Biochemist: A proline juts from a loop just beyond a helix at this site on a bacterial AMP-binding enzyme, our target. Its sequence is: MKIRGFRIELGEIEACLLAAPGVREAAVVARHGQLVGYVVADDEALLAPLRERLQAQLPDYMVPARLMRLERMPLTPNRKLDRKALPEPQLQVRVREHV

The starting antibody Fv is: VH: EVQLQESGPSLVKPSQTLSLTCSVTGDSITSYLWSWIRKFPGNKLEYMGYITYRGYTRYHPSLKSRISITRDTSKNQYYLQLNSVTTEDTATYYCARNGDGYWGQGTSVTVSS VL: DIVLTQSPATLSVTPGDSVSLSCRASQSVGLNLHWYQQKSHESPRLLIKYASILNSGIPSRFSGSGSGTDFTLSINSVETEDFGMYFCQQDLSKAWTFGGGTKLEIK

Folding the sequences together gives this model.
């Protein structure tokens, strides 16, 4: 798939996540022109070291903007990943206004 | 409880292909990442490569011209093929589920004439 | 490749002693450093992940600390079942590497 003119193999990003201890499943999708990673993992504390390994192993354009932990992956009736059913990450726009 | 068991020949001649099977029981190989690791004489450990539950593979760069990791989800097995072996490939070979650190018992393979 | 240097190579102790094993990385691995134990006639098992997180089922006498380049595995009050080899392993880079190991043996 292409994002911002770059060809991106989502499977390479998913494999990098899956290789980390405590990660059981992973999926990466494109949403709103940004990559979002989802993991089924033991603990939310794993997200920071996961981001470190993504940054160390992948070019900048392949590093997901957001990582989310799920309890389980959503499946279609055919027991395949239902990418459309993945939760929307909250796209935080930091709002600190001078009032 | 997940269990992994390596099987294959204990003796392989130089220039031949080493083929090993990892049989998995107690869980399905349709999740996690599944790897092959070897331990050389002298206790040096080396990751050889892995296959994800979606079938994506990655290999150690020093092996990528000779290695293949495949799977058969219907048999709940995954496989190592190492081509053109030399005596330097003599090691104990382990299969392992990455993520929670379950390893098989290991199988000793000697490459010798 | 990132080299992991373990020291000491051998550590001789009496059951009940508390010990620390060192692992030093040739460049920073952040928190992506894990510890394995291998007893005689057994396969390796994961003890500590991400420098300090105890893996499920591992006794609380094991603990880990460190980040970046300097890491320590500590065993509070060594038991006879703890003797064996201990390896650190990094997976920050694409080329995963293990340390050379520390042998924990009875004095």
């Amino acid at each position: 798939m292409k994002i911002r003119g770059f060809r991106i193999e989502l499977g390479e990003i998913e494999a990098c996540l899956l290789a980390a201890p405590g990660v059981r499943e992973a999926a990466v999708v494109a949403r709103h022109g940004q990559l979002v990673g989802y993991v089924v993992a033991d603990d939310e504390a794993l997200l920071a070291p996961l981001r470190e390994r993504l940054q160390a192993q992948l070019p900048d354009y392949m590093v997901p903007a957001r990582l989310m932990r799920l309890e389980r992956m959503p499946l279609t009736p055919n027991r395949k990943l239902d990418r459309k059913a993945l939760p929307e990450p909250q796209l935080q726009v930091r709002v600190r206004e001078h009032v | 409880e997940v269990q992994l068991q390596e099987s294959g020949p204990s003796l392989v001649k130089p220039s031949q292909t080493l083929s090993l099977t990892c049989s998995v029981t107690g869980d399905s190989i349709t999740s996690y990442l599944w790897s092959w690791i070897r331990k050389f004489p002298g206790n040096k450990l080396e990751y050889m490569g892995y296959i994800t539950y979606r079938g994506y593979t990655r290999y150690h760069p020093s092996l990528k011209s000779r290695i293949s990791i495949t799977r058969d989800t219907s048999k709940n097995q995954y496989y190592l093929q190492l081509n053109s072996v030399t005596t330097e490939d003599t090691a104990t070979y382990y299969c392992a589920r990455n993520g929670d650190g379950y390893w098989g018992q290991g199988t000793s393979v000697t490459v010798s004439s | 490749d990132i080299v992991l240097t373990q020291s000491p190579a051998t550590l001789s102790v009496t059951p009940g002693d508390s010990v620390s094993l060192s692992c030093r990385a040739s460049q920073s691995v952040g928190l992506n450093l894990h510890w394995y134990q291998q007893k005689s006639h057994e396969s390796p098992r994961l003890l500590i992940k991400y420098a300090s997180i105890l893996n499920s089922g591992i006794p609380s006498r094991f603990s880990g600390s460190g980040s970046g380049t300097d890491f320590t595995l500590s065993i509070n009050s060594v038991e006879t079942e703890d003797f064996g080899m201990y390896f650190c392993q990094q997976d920050l880079s694409k080329a995963w590497t293990f340390g050379g190991g520390t042998k924990l043996e009875i004095k």

Structural biologist: Every structure and binding outcome here is a computed prediction, with no assay behind it. Numbering runs sequentially along each chain. HC and LC mark the antibody's heavy and light chains, and unmarked residues, like that proline, Pro21, are the target's. Each variant is compared with the parent, the best design so far.

Biochemist: What happens with HC tyrosine 32 to threonine, LC valine 29 to isoleucine, LC glycine 30 to proline and LC tyrosine 50 to leucine?

Structural biologist: HC Tyr32 contacts Arg24, LC Val29 and LC Gly30 graze Glu52, and LC Tyr50 lies against Pro21, Leu46 and Pro49, hydrogen-bonding to the Pro21 backbone. Predicted binding is far weaker, with no reliable placement. Losing that well-connected LC ring may matter, but four simultaneous substitutions obscure the cause.

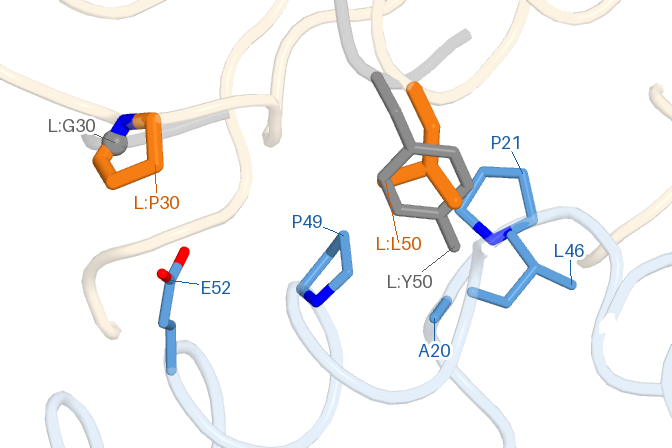
LC tyrosine 50 to leucine and glycine 30 to proline near Pro21 and Glu52, with old side chains gray, new ones orange and target residues blue. Dashes in these pictures mark polar contacts in a single prediction; some don't hold up in repeat predictions, and the text doesn't count them.

Biochemist: And, all in the LC, glycine 30 to lysine, asparagine 32 to tyrosine, aspartate 91 to alanine and lysine 94 to serine?

Structural biologist: LC Gly30 brushes Glu52, LC Asn32 hydrogen-bonds to the Pro49 backbone, and LC Asp91 and LC Lys94 form salt bridges with Arg53 and Glu12, respectively. The variant ranks about level. Both bridges disappear, perhaps offset by LC Tyr32 resting on Arg53 and bonding to its backbone.

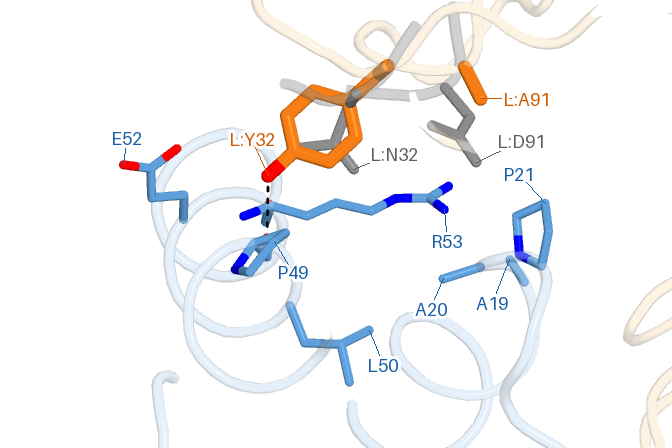
LC asparagine 32 to tyrosine and aspartate 91 to alanine near Arg53.

Biochemist: What about HC tyrosine 53 to asparagine, HC arginine 54 to lysine and LC leucine 92 to glycine?

Structural biologist: HC Tyr53 contacts Leu18, Glu25 and Ala26, HC Arg54 pairs with Glu14, and LC Leu92 covers Glu52, Arg53 and Ala56. This ranks lower. Lysine keeps the salt bridge, but the other two replacements hardly reach the target, so lost packing is the likely cost.

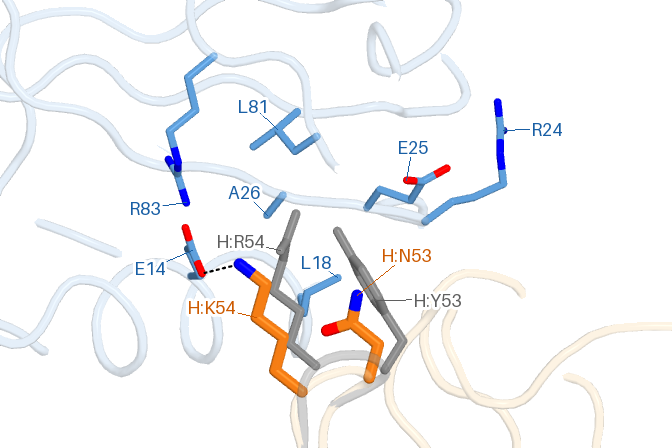
HC arginine 54 to lysine and tyrosine 53 to asparagine near Glu14 and Leu18.

Biochemist: HC tyrosine 32 to leucine with LC aspartate 91 to isoleucine?

Structural biologist: The originals meet Arg24 and Arg53, respectively. Predicted binding is essentially unchanged. HC Leu32 still touches Arg24, while LC Ile91 nestles against Ala20, Pro21 and Arg53, possibly trading charge pairing for nonpolar contact.

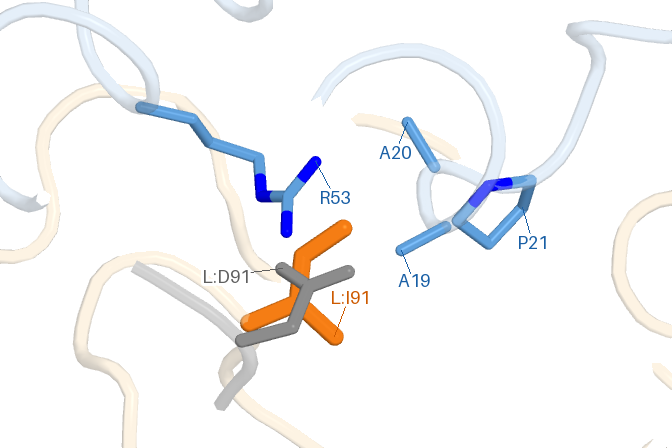
LC aspartate 91 to isoleucine near Ala20, Pro21 and Arg53.

Biochemist: How about HC arginine 58 to serine, LC glycine 30 to phenylalanine and LC leucine 92 to tyrosine?

Structural biologist: HC Arg58 pairs with Glu12, and both LC residues lie by Glu52. The ranking holds steady. That salt bridge goes, while LC Phe30 reaches Pro49 and Glu52 and LC Tyr92 retains most of leucine's contacts. Gains and losses may cancel.

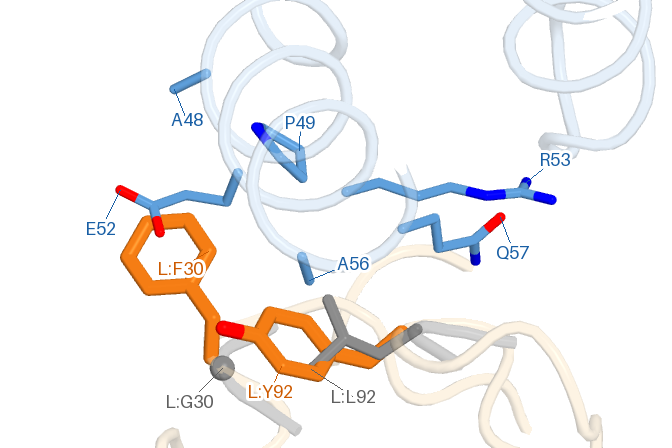
LC leucine 92 to tyrosine and glycine 30 to phenylalanine near Pro49 and Glu52.

Biochemist: Take HC leucine 33 to phenylalanine, HC tyrosine 53 to arginine, LC asparagine 32 to tyrosine and LC tryptophan 96 to methionine.

Structural biologist: Both HC residues touch Leu18, HC Leu33 and LC Trp96 meet Ala19, and LC Asn32 bonds to Pro49. The variant ranks far lower. No dependable complex emerges, so contacts cannot explain why.

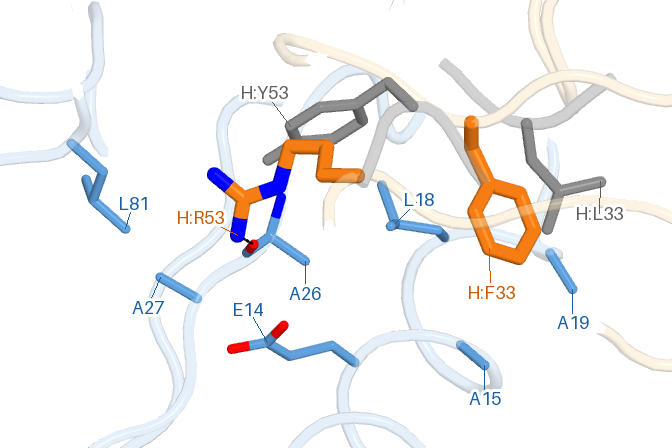
HC tyrosine 53 to arginine and leucine 33 to phenylalanine near Leu18 and Ala19.

Biochemist: What of HC tyrosine 32 to glycine, HC asparagine 98 to valine and LC aspartate 91 to threonine?

Structural biologist: HC Tyr32 holds Arg24, HC Asn98 hydrogen-bonds to the Ala19 backbone, and LC Asp91 pairs with Arg53. Predicted binding is stronger, and this becomes the parent. HC Val98 now presses against Ala19, LC Thr91 keeps backbone bonds to Arg53 and Gln57, and HC Gly32 lets go. Valine plausibly suits alanine's methyl group, though its share is not isolated.

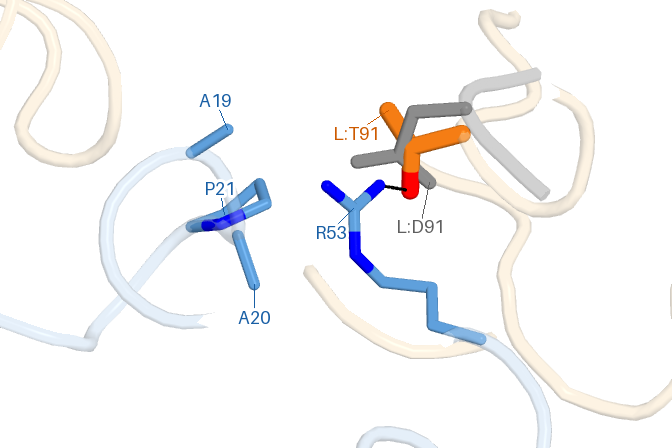
LC aspartate 91 to threonine near Ala20 and Arg53.

Biochemist: Then HC tyrosine 50 to leucine, LC leucine 92 to phenylalanine and LC serine 93 to lysine?

Structural biologist: HC Tyr50 rests on Ala19, and both LC residues bond to Gln57 through their backbones. This ranks far below the parent and has no trustworthy pose. Since LC position 92 accepts tyrosine earlier, I suspect the other two substitutions more.

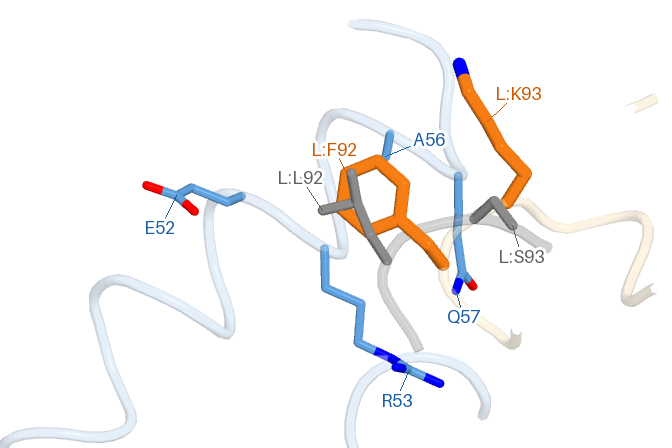
LC leucine 92 to phenylalanine and serine 93 to lysine near Ala56 and Gln57.

Biochemist: And HC arginine 54 to asparagine, LC glycine 30 to arginine, LC leucine 92 to glutamine and LC tryptophan 96 to arginine?

Structural biologist: HC Arg54 has no stable partner in this parent. LC Gly30 and LC Leu92 lie by Glu52, and LC Trp96 covers Ala19. Predicted binding is much weaker. LC Arg96 bonds to the Ala19 backbone but brings positive charge close to Arg53, suggesting repulsion. Two hydrogen bonds to Glu52 also vanish.

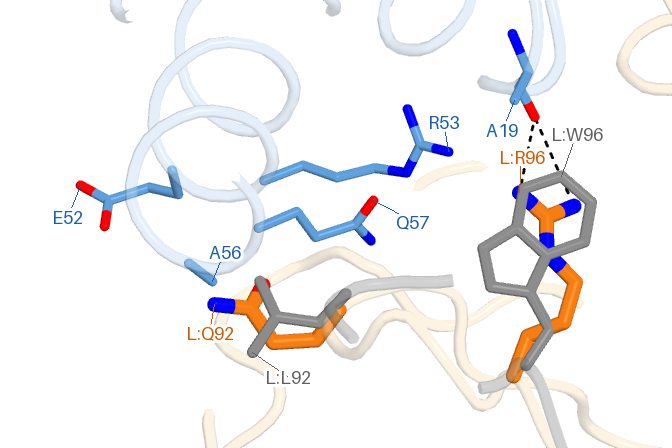
LC leucine 92 to glutamine and tryptophan 96 to arginine near Ala19 and Arg53.

Biochemist: What follows from HC valine 98 to leucine, LC leucine 31 to tyrosine and LC tyrosine 50 to tryptophan?

Structural biologist: HC Val98 touches Ala19, and both LC residues touch Pro49. The variant ranks lower. LC Trp50 makes broad contact, but HC Leu98 leaves Ala19, and LC Tyr31 and LC Asn32 lose Pro49. The added bulk may disturb a close fit.

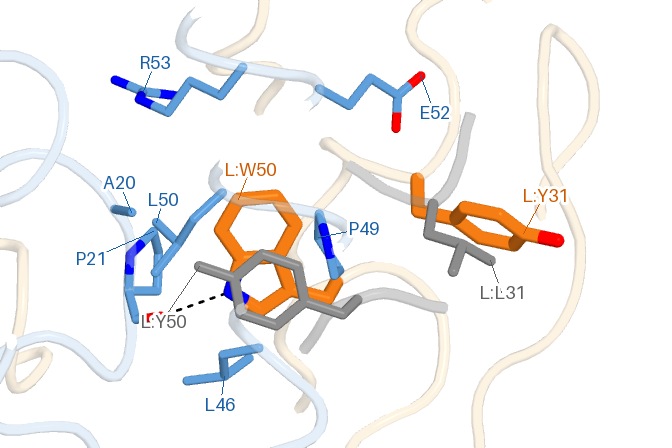
LC tyrosine 50 to tryptophan and leucine 31 to tyrosine near Pro21 and Pro49.

Biochemist: HC tyrosine 53 to isoleucine with LC serine 93 to alanine?

Structural biologist: HC Tyr53 leans on Leu18, and LC Ser93 bonds to Gln57. There is no real change in rank. Isoleucine only skims Leu18, while alanine keeps the Gln57 bond, which uses the antibody's backbone and needs no hydroxyl.

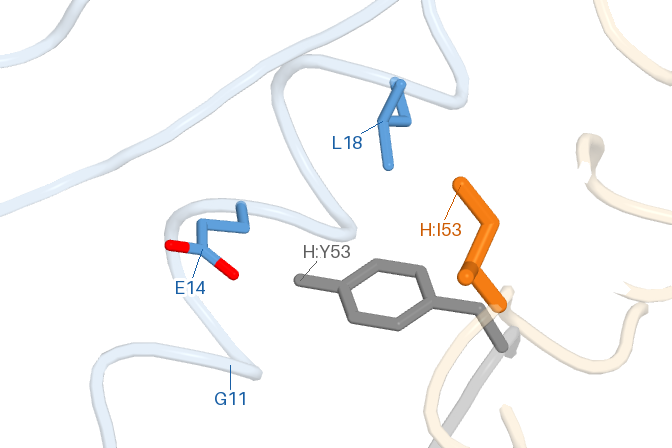
HC tyrosine 53 to isoleucine near Glu14 and Leu18.

Biochemist: How about HC arginine 54 to serine and HC glycine 99 to serine?

Structural biologist: HC Arg54 lacks a lasting contact, and HC Gly99 shares a backbone hydrogen bond with Gly22. Predicted binding is far stronger, so both substitutions carry forward. HC Ser54 stays free and HC Ser99 keeps the bond. Elsewhere, HC Val98 gains Ala20, LC Leu46 gains Pro21, and LC Asn32 bonds to Arg53. The benefit may be indirect, through better seating around the target loop, and neither serine can be credited alone.

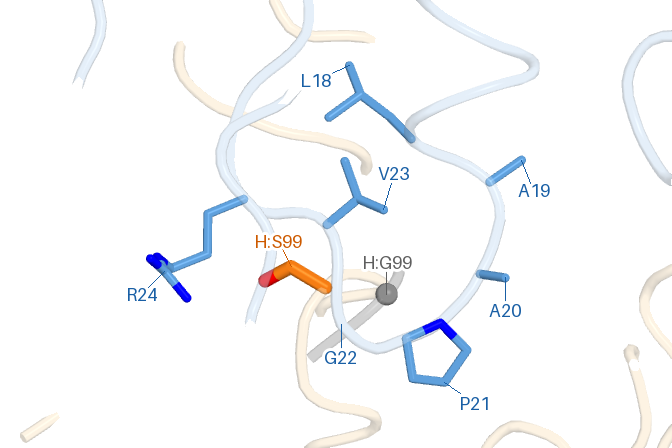
HC glycine 99 to serine near Pro21, Gly22 and Arg24.

Biochemist: Take HC tyrosine 56 to phenylalanine, HC serine 99 to proline and LC tyrosine 50 to phenylalanine.

Structural biologist: HC Tyr56 has no firm contact here, HC Ser99 bonds to Gly22, and LC Tyr50 bonds to the Pro21 backbone. The result ranks far lower. HC Phe56 gains packing and HC Pro99 keeps the Gly22 bond, but LC Phe50, lacking a hydroxyl, loses its hold on Pro21. That loss or proline's rigidity could be responsible.

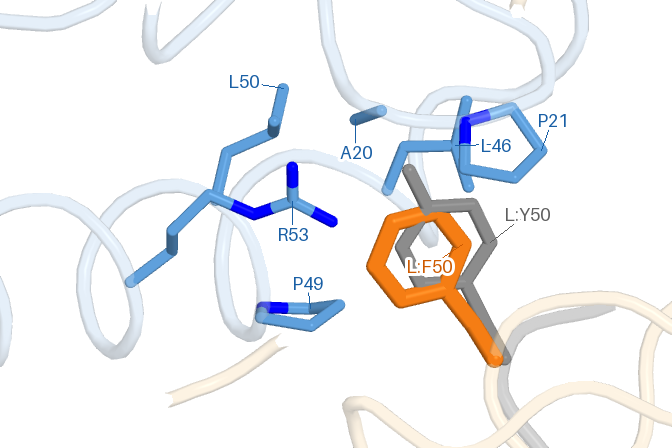
LC tyrosine 50 to phenylalanine near Pro21, Leu46 and Pro49.

Biochemist: What about HC tyrosine 50 to phenylalanine, LC leucine 31 to valine and LC isoleucine 53 to phenylalanine?

Structural biologist: HC Tyr50 meets Ala19, LC Leu31 contacts Pro49 and Glu52, and LC Ile53 grazes Ala45 and Leu46. This roughly ties with the parent. HC Phe50 covers Ala15 and Ala19, so this hydroxyl seems dispensable. LC Val31 keeps Pro49, and LC Phe53 adds packing without evident net benefit.

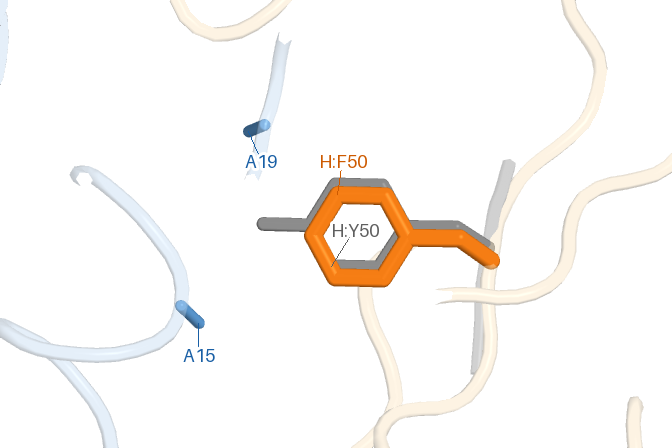
HC tyrosine 50 to phenylalanine near Ala15 and Ala19.

Biochemist: And HC leucine 33 to alanine, HC threonine 52 to alanine, LC asparagine 55 to glutamine and LC tryptophan 96 to serine?

Structural biologist: HC Leu33 covers Leu18 and Ala19, HC Thr52 brushes Ala15, LC Asn55 is unengaged, and LC Trp96 touches Ala19. The variant ranks higher and becomes the parent. HC Ala33 keeps both contacts, HC Ala52 and HC Tyr50 settle onto Ala15, and HC Tyr56 bonds to Glu12. LC Gln55 just reaches Asp42, while LC Ser96 loses contact. Smaller side chains may let the helix sit closer.

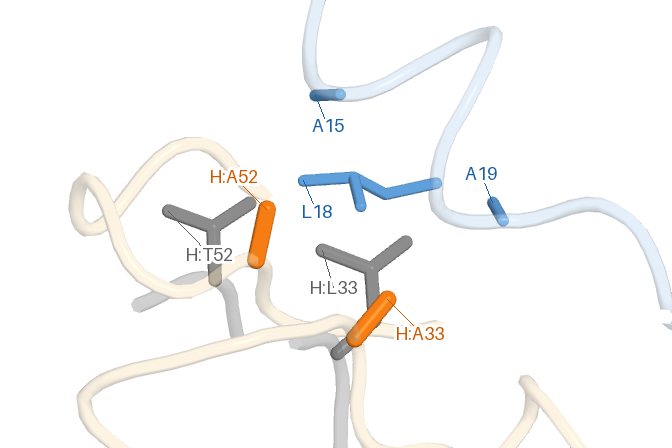
HC leucine 33 to alanine and threonine 52 to alanine near Ala15, Leu18 and Ala19.

Biochemist: Then HC alanine 33 to phenylalanine, HC tyrosine 53 to lysine and LC histidine 34 to tyrosine?

Structural biologist: HC Ala33 meets Leu18 and Ala19, HC Tyr53 touches Leu18 and bonds to Glu14, and LC His34 meets Pro21. Predicted binding is much weaker. The replacements keep the packing, but the Glu14 bond goes and HC Val98 loses Ala19 and Ala20. Crowding by the larger rings is a reasonable guess.

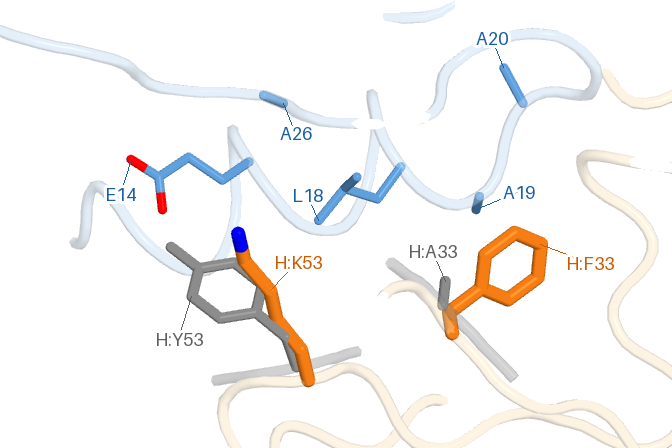
HC alanine 33 to phenylalanine and tyrosine 53 to lysine near Glu14, Leu18 and Ala19.

Biochemist: HC valine 98 to asparagine with LC leucine 92 to tryptophan?

Structural biologist: HC Val98 lies on Ala19 and Ala20, and LC Leu92 on Glu52 and Ala56. The rank scarcely moves. HC Asn98 hydrogen-bonds to the Leu18 and Ala19 backbones, apparently a fair exchange for valine's packing. LC Trp92 keeps Ala56 and the backbone bond to Gln57.

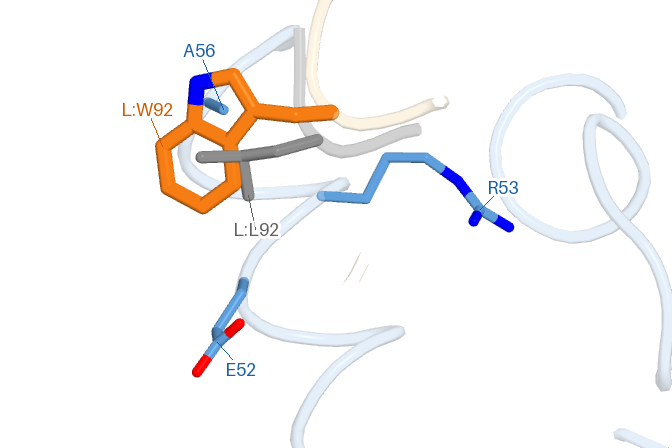
LC leucine 92 to tryptophan near Glu52 and Ala56.

Biochemist: What of HC tyrosine 53 to arginine, HC valine 98 to phenylalanine and LC asparagine 32 to arginine?

Structural biologist: HC Tyr53 contacts Glu14 and Leu18, HC Val98 covers Ala19 and Ala20, and LC Asn32 holds Pro49. This ranks far lower, without a credible binding geometry. Excess bulk or added positive charge near Arg53 could contribute, but that is conjecture.

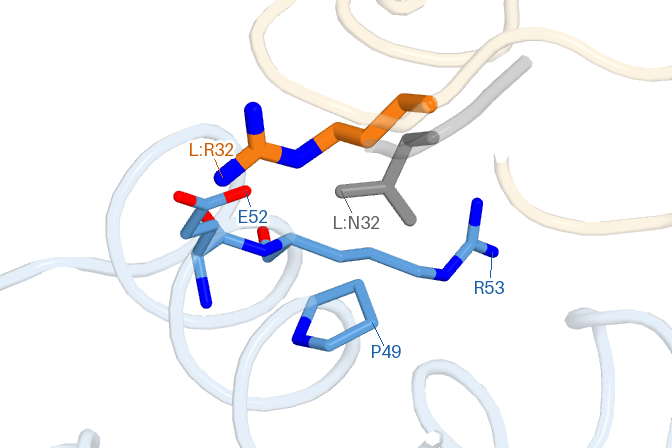
LC asparagine 32 to arginine, laid onto the parent's pose near Pro49, Glu52 and Arg53.

Biochemist: Which design comes out best overall?

Structural biologist: The one carrying Gly32, Ala33, Ala52, Ser54, Val98 and Ser99 in the HC, and Gln55, Thr91 and Ser96 in the LC. Its predicted binding is far stronger than the starting design's, and its interface is confidently modelled. Its sequence is: VH: EVQLQESGPSLVKPSQTLSLTCSVTGDSITSGAWSWIRKFPGNKLEYMGYIAYSGYTRYHPSLKSRISITRDTSKNQYYLQLNSVTTEDTATYYCARVSDGYWGQGTSVTVSS VL: DIVLTQSPATLSVTPGDSVSLSCRASQSVGLNLHWYQQKSHESPRLLIKYASILQSGIPSRFSGSGSGTDFTLSINSVETEDFGMYFCQQTLSKASTFGGGTKLEIK

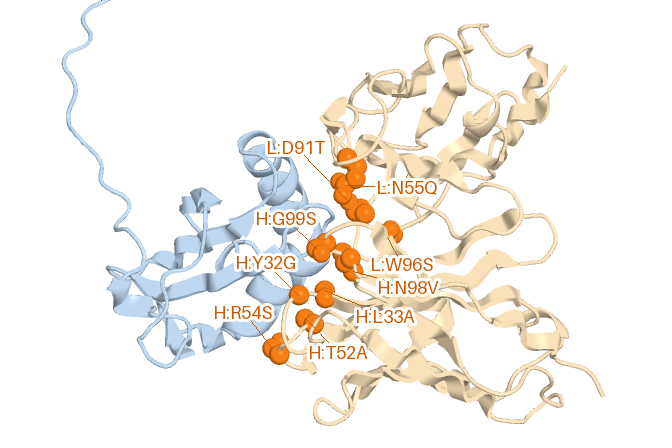
The final complex, with the target pale blue, the antibody pale orange and substituted side chains as orange spheres.

Biochemist: So what does this target want from a binder?

Structural biologist: The predictions favor a close fit over Ala15, Leu18, Ala19 and Ala20, with small residues at HC positions 33 and 52, an aromatic ring at HC 50, and compact valine or asparagine at HC 98. Around Pro21 and Pro49, they favor keeping LC Tyr50 with its hydroxyl, supported by LC Asn32 and LC His34, while HC Ser99 meets the Gly22 backbone.

Polar contacts complete the interface. HC Tyr56 and HC Arg58 engage Glu12, LC Lys49 pairs with Asp42, and LC positions 91 to 93 reach Arg53 and Gln57 through their backbones, tolerating several side chains.

The predictions disfavor bulky residues at HC 33 and 98, arginine or lysine at HC 53, and arginine near the target's Arg53. Because every variant combines substitutions, each of these preferences remains an inference.